Target, a stress-response A/B barrel domain-containing protein from Piloderma croceum (possibly one domain of it): MSQPVNHIVWFKYKDGVDEPTRQSIFDAFLKLKEACILKEAFEGLPVTNLPYIWDIRAGHQSSKEPIAADIDDVFIVIFPTEQHRDYYVQVDDAHANFVKEYMVGKVDALVADFENADAPPSQESRKCGG

Starting design, a 75-residue minibinder: QQQATLEKVRRSGNRIRYFFKLPNGYLQLIYDKEDKTYFYFQFDDNGRIGNDPALVEELIAAVKRLDDDDDHHHQ

The site spans a mostly helical stretch of the target from Val89 to Met103, a strand that includes Ala109 to Val111, and a loop at Glu40 to Phe42. The binder faces it with four strands and nearby loops. All structures and binding outcomes here are computed predictions, and none is measured in an assay.

Every swap is in the binder. Each mutant is built on the current lead, initially the starting design, and is compared with it. Swaps are discarded unless the mutant takes over.

## Mutant 1: Arg17 to Tyr

If we introduce Arg17 to Tyr, the prediction is looser binding. From the binder's second strand, Arg17 hydrogen-bonds to the target backbone at Gln90, Val91 and Asp92, rests against Gln90 and Val91, and forms a salt bridge with Asp93. The mutant has no reliable docking position, plausibly because tyrosine replaces neither the charge nor the spread of hydrogen-bond donors.

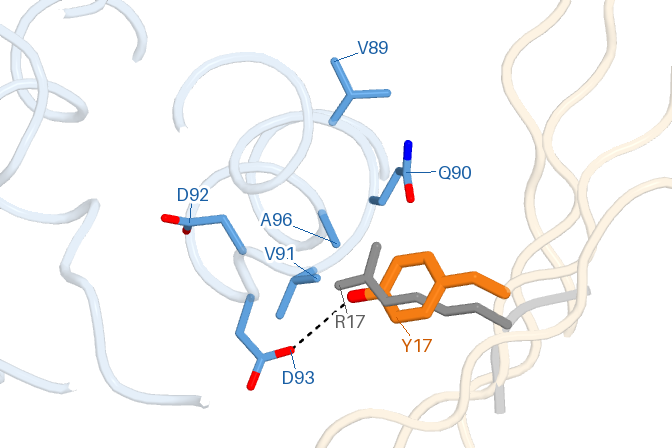
Arg17 to Tyr near the target's Val89 to Asp93, with the old side chain gray, the new one orange and target residues blue. Here and below, any dashes link polar atoms that lie close in one sampled model; only those that persist from model to model count as bonds in the text.

## Mutant 2: Lys8 to Gln

Here's the deal with Lys8 to Gln: it is predicted to bind about the same. Lys8, on the first strand, hydrogen-bonds to the target's Gln90, while glutamine finds no lasting partner. That bond appears dispensable, as exposed hydrogen bonds often are when water can substitute.

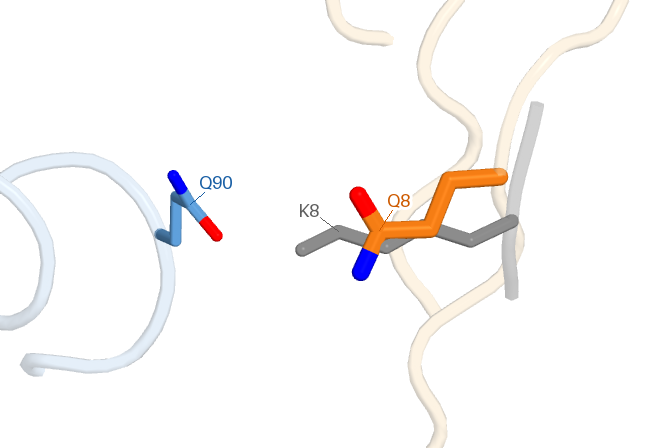
Lys8 to Gln beside the target's Gln90.

## Mutant 3: Asp32 to Trp

The Asp32 to Trp mutant probably binds less strongly, according to the model. Asp32, on the third strand, forms a salt bridge with the target's Lys100. Tryptophan removes the charge and adds bulk, either of which could explain why the complex becomes uncertain.

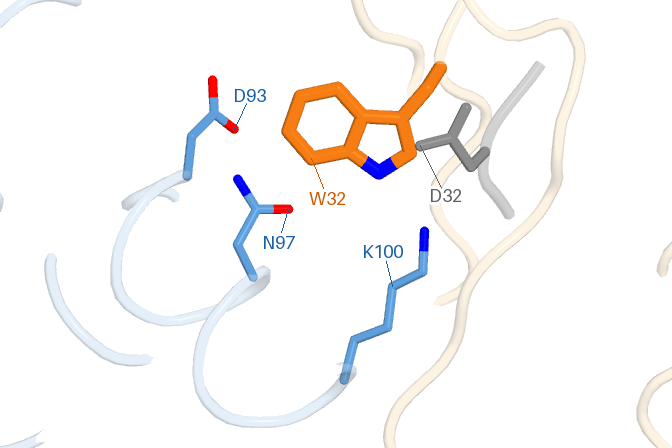
Asp32 to Trp near the target's Asp93, Asn97 and Lys100.

## Mutant 4: Arg10 to Gln

With Arg10 to Gln in place, predicted binding falls. Arg10 reaches from the first strand to pair with the target's Glu40, hydrogen-bond to the Ala41 backbone and lie against Val91. The mutant cannot be placed with confidence. Glutamine, shorter and neutral, may be unable to bridge the target's loop and helix.

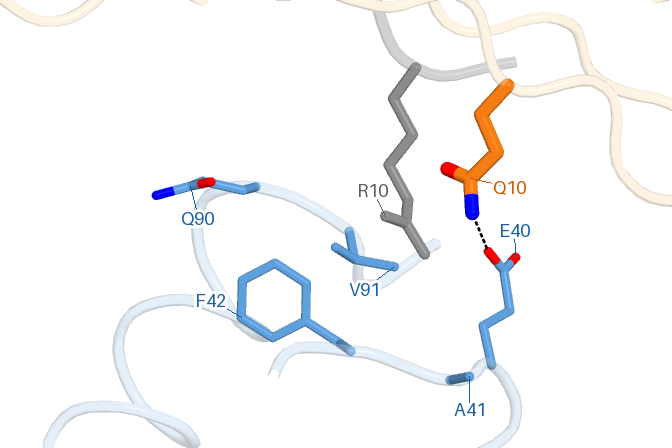
Arg10 to Gln near the target's Glu40, Ala41 and Val91.

## Mutant 5: Arg17 to Lys

Swapping Arg17 to Lys is expected to leave a weaker binder. Lysine keeps the positive charge, yet no dependable binding mode emerges. Charge alone seems insufficient: arginine's flat guanidinium group can serve the target's Asp93 and several backbone carbonyls together, an arrangement lysine's single amino group would struggle to copy.

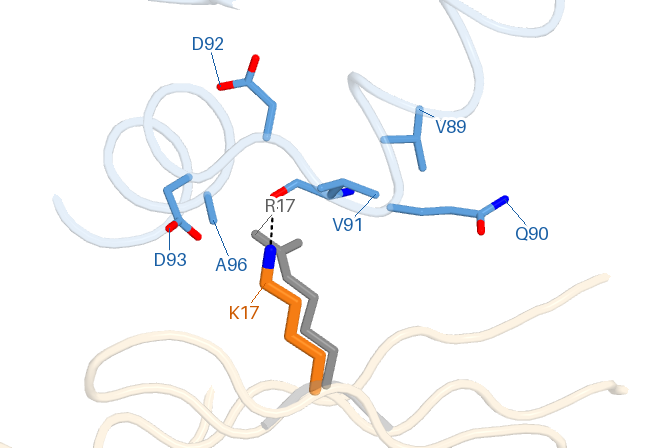
Arg17 to Lys near the target's Gln90, Val91, Asp92 and Asp93.

## Mutant 6: Phe39 to Arg

If we introduce Phe39 to Arg, we see much looser binding in the prediction. Phe39, on the fourth strand, sits against Ala96, Val99 and Lys100 of the target's helix. Arginine would bring a charge onto this largely nonpolar patch, beside an already positive lysine, which may be why the model cannot settle on a complex.

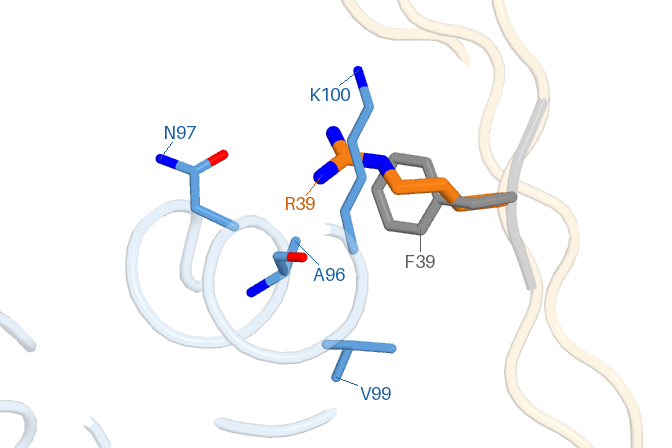
Phe39 to Arg, laid onto the earlier design's pose, near the target's Ala96, Val99 and Lys100.

## Mutant 7: Arg17 to Glu

The story with Arg17 to Glu is that modelled binding is far worse. The docking is unresolved, but the chemistry suggests a reason. Glutamate would aim a negative charge at the target's Asp93 and at backbone oxygens to which it cannot donate hydrogen bonds.

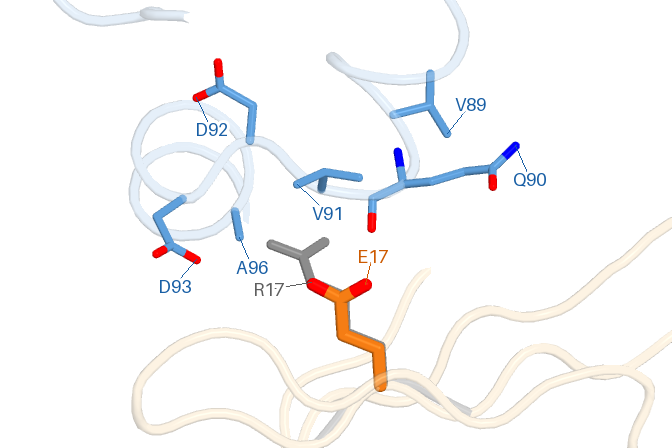
Arg17 to Glu, laid onto the earlier design's pose, near the target's Gln90 to Asp93.

## Mutant 8: Arg10 to Tyr and Arg15 to Phe

The mutant combining Arg10 to Tyr with Arg15 to Phe is predicted to bind about as strongly as the current lead. Tyr10 gives up arginine's contacts, instead touching the target's Phe42 and Gln90 and hydrogen-bonding to the latter. On the second strand, Arg15 pairs with the target's Asp93 and hydrogen-bonds to Asn97, but sits near the like charge of Lys100. Phe15 lies against Asp93, Ala96 and Asn97.

The binder also shifts. Its Asn14 backbone bonds to the target's Asp93, and its Ser12 releases Glu40. Its Phe39 trades the target's Ala96 for Val104, and its Phe41 trades Val89 for Met103. A level result could hide opposing effects, and neither swap is kept here.

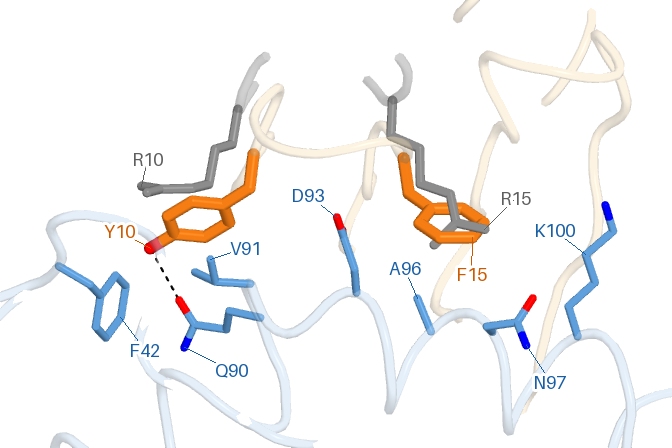
Arg10 to Tyr and Arg15 to Phe near the target's Phe42, Gln90, Asp93, Ala96 and Asn97.

## Mutant 9: Phe39 to His

With Phe39 to His in place, computed binding drops. No trustworthy complex is found. Histidine keeps a flat ring, but a smaller, more polar one, which likely covers the target's Ala96 and Val99 less well.

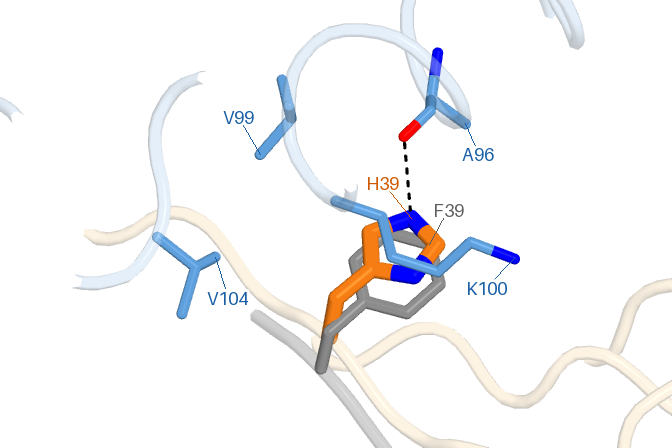
Phe39 to His near the target's Ala96, Val99 and Lys100.

## Mutant 10: Arg10 to Glu and Arg48 to Glu

Swapping both Arg10 and Arg48 to Glu leaves a far weaker binder in the model. Arg48, in a loop, only grazes the target's Ala109 and Leu110, whereas Arg10 pairs with Glu40. The mutant has no clear placement. Repulsion between Glu10 and the target's Glu40 is a reasonable suspect, though the two swaps cannot be separated.

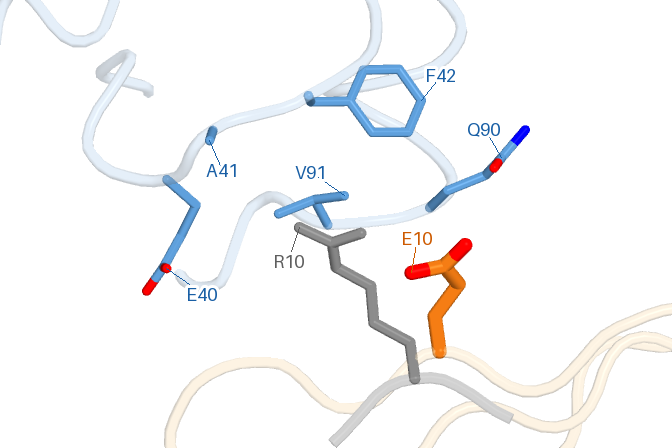
Arg10 to Glu near the target's Glu40, Ala41 and Val91.

## Mutant 11: Arg15 to Phe

If we introduce Arg15 to Phe alone, the prediction is tighter binding. The salt bridge to the target's Asp93 and hydrogen bond to Asn97 give way to a ring resting on Asp93, Ala96 and Asn97. The binder's Phe43 also gains contact with the target's Val111. Covering the helix and removing a positive charge near Lys100 apparently outweigh the lost polar bonds, which suggests that Tyr10 offsets this benefit in mutant 8. This mutant becomes the current lead.

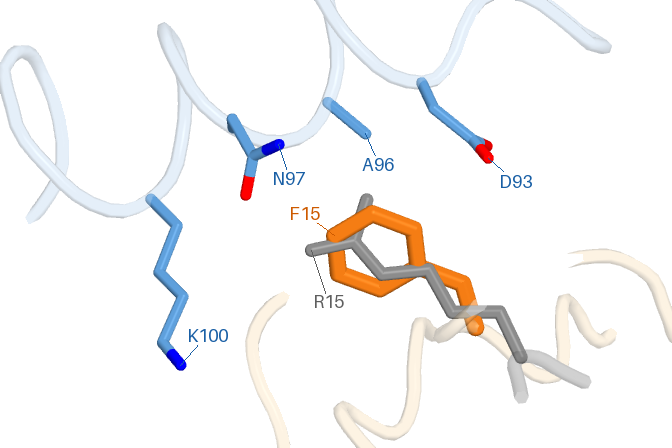
Arg15 to Phe near the target's Asp93, Ala96, Asn97 and Lys100.

## Mutant 12: Arg48 to Lys

Here's how Arg48 to Lys fares: predicted binding is about the same. In the current lead, Arg48 leans on the target's Leu110, while lysine merely brushes Val111. The Leu110 contact seems to contribute little, and Arg48 stays.

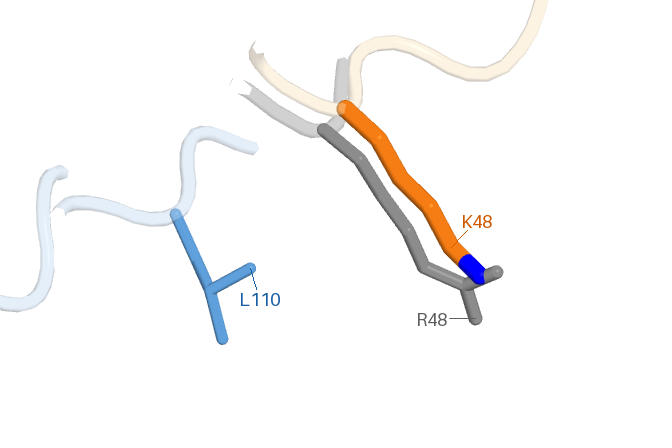
Arg48 to Lys beside the target's Leu110.

## Mutant 13: Asp32 to Glu

The Asp32 to Glu mutant is expected to bind less strongly. Both acids touch the target's Lys100 and form a salt bridge with it, so the local contacts do not explain the decline. The binder's Phe43 does lose the target's Val111, hinting that the extra length disturbs the fit elsewhere.

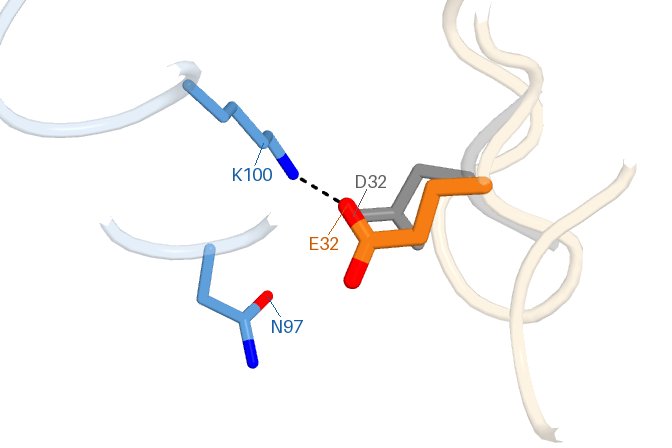
Asp32 to Glu near the target's Asn97 and Lys100.

## Mutant 14: Asp32 to Asn

With Asp32 to Asn in place, modelled binding falls. Asparagine is nearly the same size but neutral, and the salt bridge to the target's Lys100 dwindles to a faint touch. Alongside the glutamate result, this suggests that both charge and length matter here.

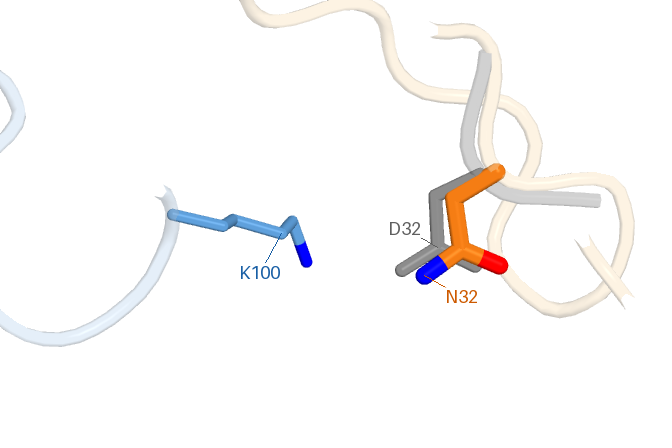
Asp32 to Asn beside the target's Lys100.

## Mutant 15: Phe39 to Tyr

Swapping Phe39 to Tyr is predicted to leave a much weaker binder. Only a hydroxyl is added, yet the docking becomes unreliable. The ring's place against the target's Ala96, Val99 and Lys100 may offer that group neither room nor a partner, consistent with the poor showing of the other polar replacements.

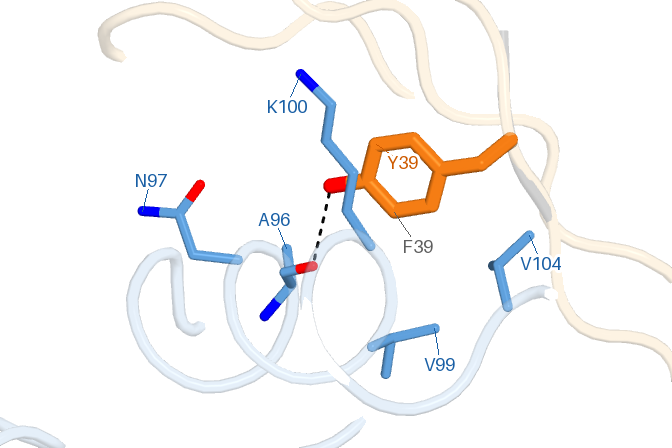
Phe39 to Tyr near the target's Ala96, Val99, Lys100 and Val104.

## Mutant 16: Phe15 to Asn and Gly47 to Trp

If we introduce Phe15 to Asn together with Gly47 to Trp, the model shows looser binding. Asn15 hydrogen-bonds to the target's Asp93 but gives up the ring's packing on Asp93, Ala96 and Asn97. Gly47, in a loop, makes a backbone-to-backbone hydrogen bond with the target's Val111, which Trp47 hardly reaches. Either loss could be responsible.

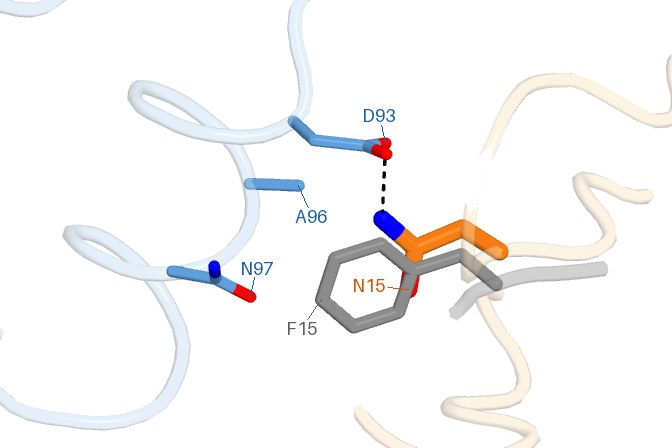
Phe15 to Asn near the target's Asp93, Ala96 and Asn97.

## Mutant 17: Arg17 to Leu

The deal with Arg17 to Leu is that computed binding is far worse. No convincing complex forms. Leucine could in principle pack against the target's Gln90 and Val91, but it cannot bond to the Val91 and Asp92 backbone or pair with Asp93. Those polar interactions appear central to arginine's role.

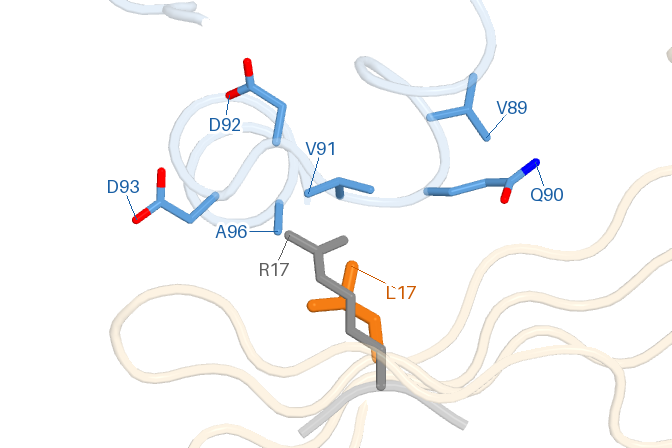
Arg17 to Leu near the target's Gln90, Val91, Asp92 and Asp93.

## Mutant 18: Gly13 to Glu and Asn14 to Lys

The mutant with Gly13 to Glu and Asn14 to Lys probably binds more strongly, by the model's estimate. Both original loop residues only skim the target's Asp93. Glu13 has no persistent target contact, while the longer Lys14 hydrogen-bonds to Asn97. The binder's Ser12 also switches its hydrogen bond from the target's Glu40 to Asp93. The loop may sit better against the helix, but neither swap can be credited alone. Both join Phe15 in the current lead.

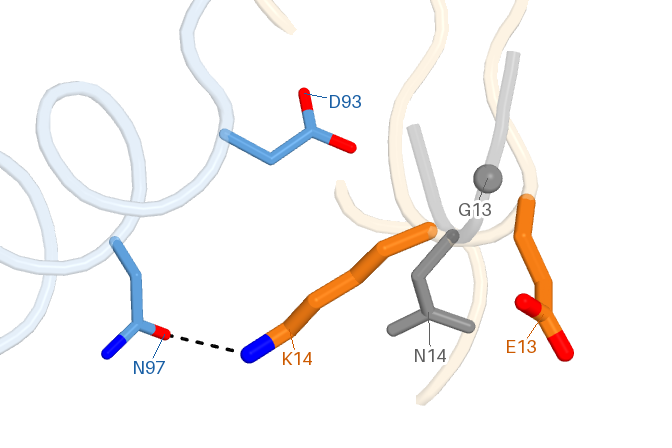
Gly13 to Glu and Asn14 to Lys near the target's Asp93 and Asn97.

## Mutant 19: Ile49 to Met

With Ile49 to Met in place, predicted binding rises sharply. In the current lead, this loop isoleucine rests on the target's Ala109 and Val111. Methionine keeps the Ala109 packing, gives up Val111 and restores a backbone-to-backbone hydrogen bond with Ala109 that the starting design has. The binder's Phe43 gains contact with Ala109, and its Arg10 regains the bond to the target's Ala41 backbone. A flexible, unbranched side chain may let the loop settle against the target strand. The swap is kept.

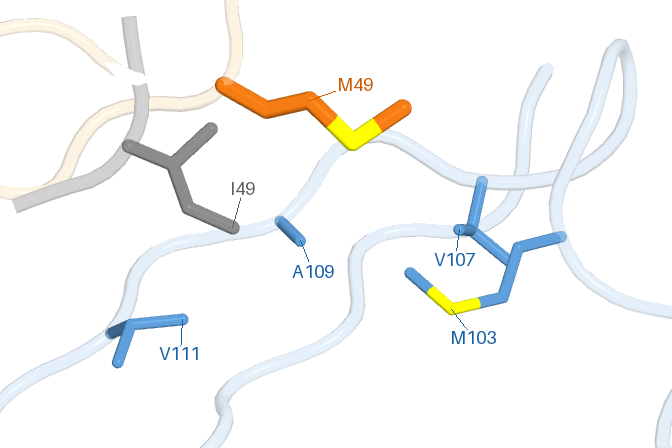
Ile49 to Met near the target's Met103, Val107, Ala109 and Val111.

## What this target wants

The best design carries Gly13 to Glu, Asn14 to Lys, Arg15 to Phe and Ile49 to Met. It has a confidently modelled interface and is predicted to bind far better than the starting design.

Final sequence: QQQATLEKVRRSEKFIRYFFKLPNGYLQLIYDKEDKTYFYFQFDDNGRMGNDPALVEELIAAVKRLDDDDDHHHQ

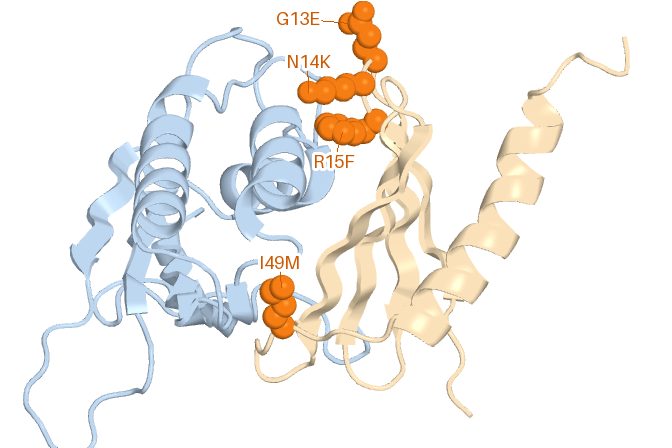
The whole final complex, with the target pale blue, the binder pale orange and side chains that differ from the start as orange spheres.

The predictions favor three anchors on the binder. Position 17 suits arginine, which engages the target's Asp93 and the neighboring backbone. Position 39 suits a plain phenylalanine ring against the target's Ala96, Val99 and Lys100. Position 32 suits the short, negative aspartate, facing that same lysine. Arginine is also the preferred choice at position 10, reaching the target's Ala41 and Val91.

Around these, the predictions favor phenylalanine at 15 to cover the target's helix, the Glu13 and Lys14 pair in the adjoining loop, and methionine at 49, with the backbone at 47 and 49 bonded to the target's strand. Positions 8 and 48 tolerate the mild swaps tried.

They disfavor polar or charged replacements at 39, a longer or neutral side chain at 32, and every substitute tried at 17, especially acidic or aliphatic ones. Even swaps that look conservative, such as Arg to Lys, Asp to Glu and Phe to Tyr, lower predicted binding at these anchors.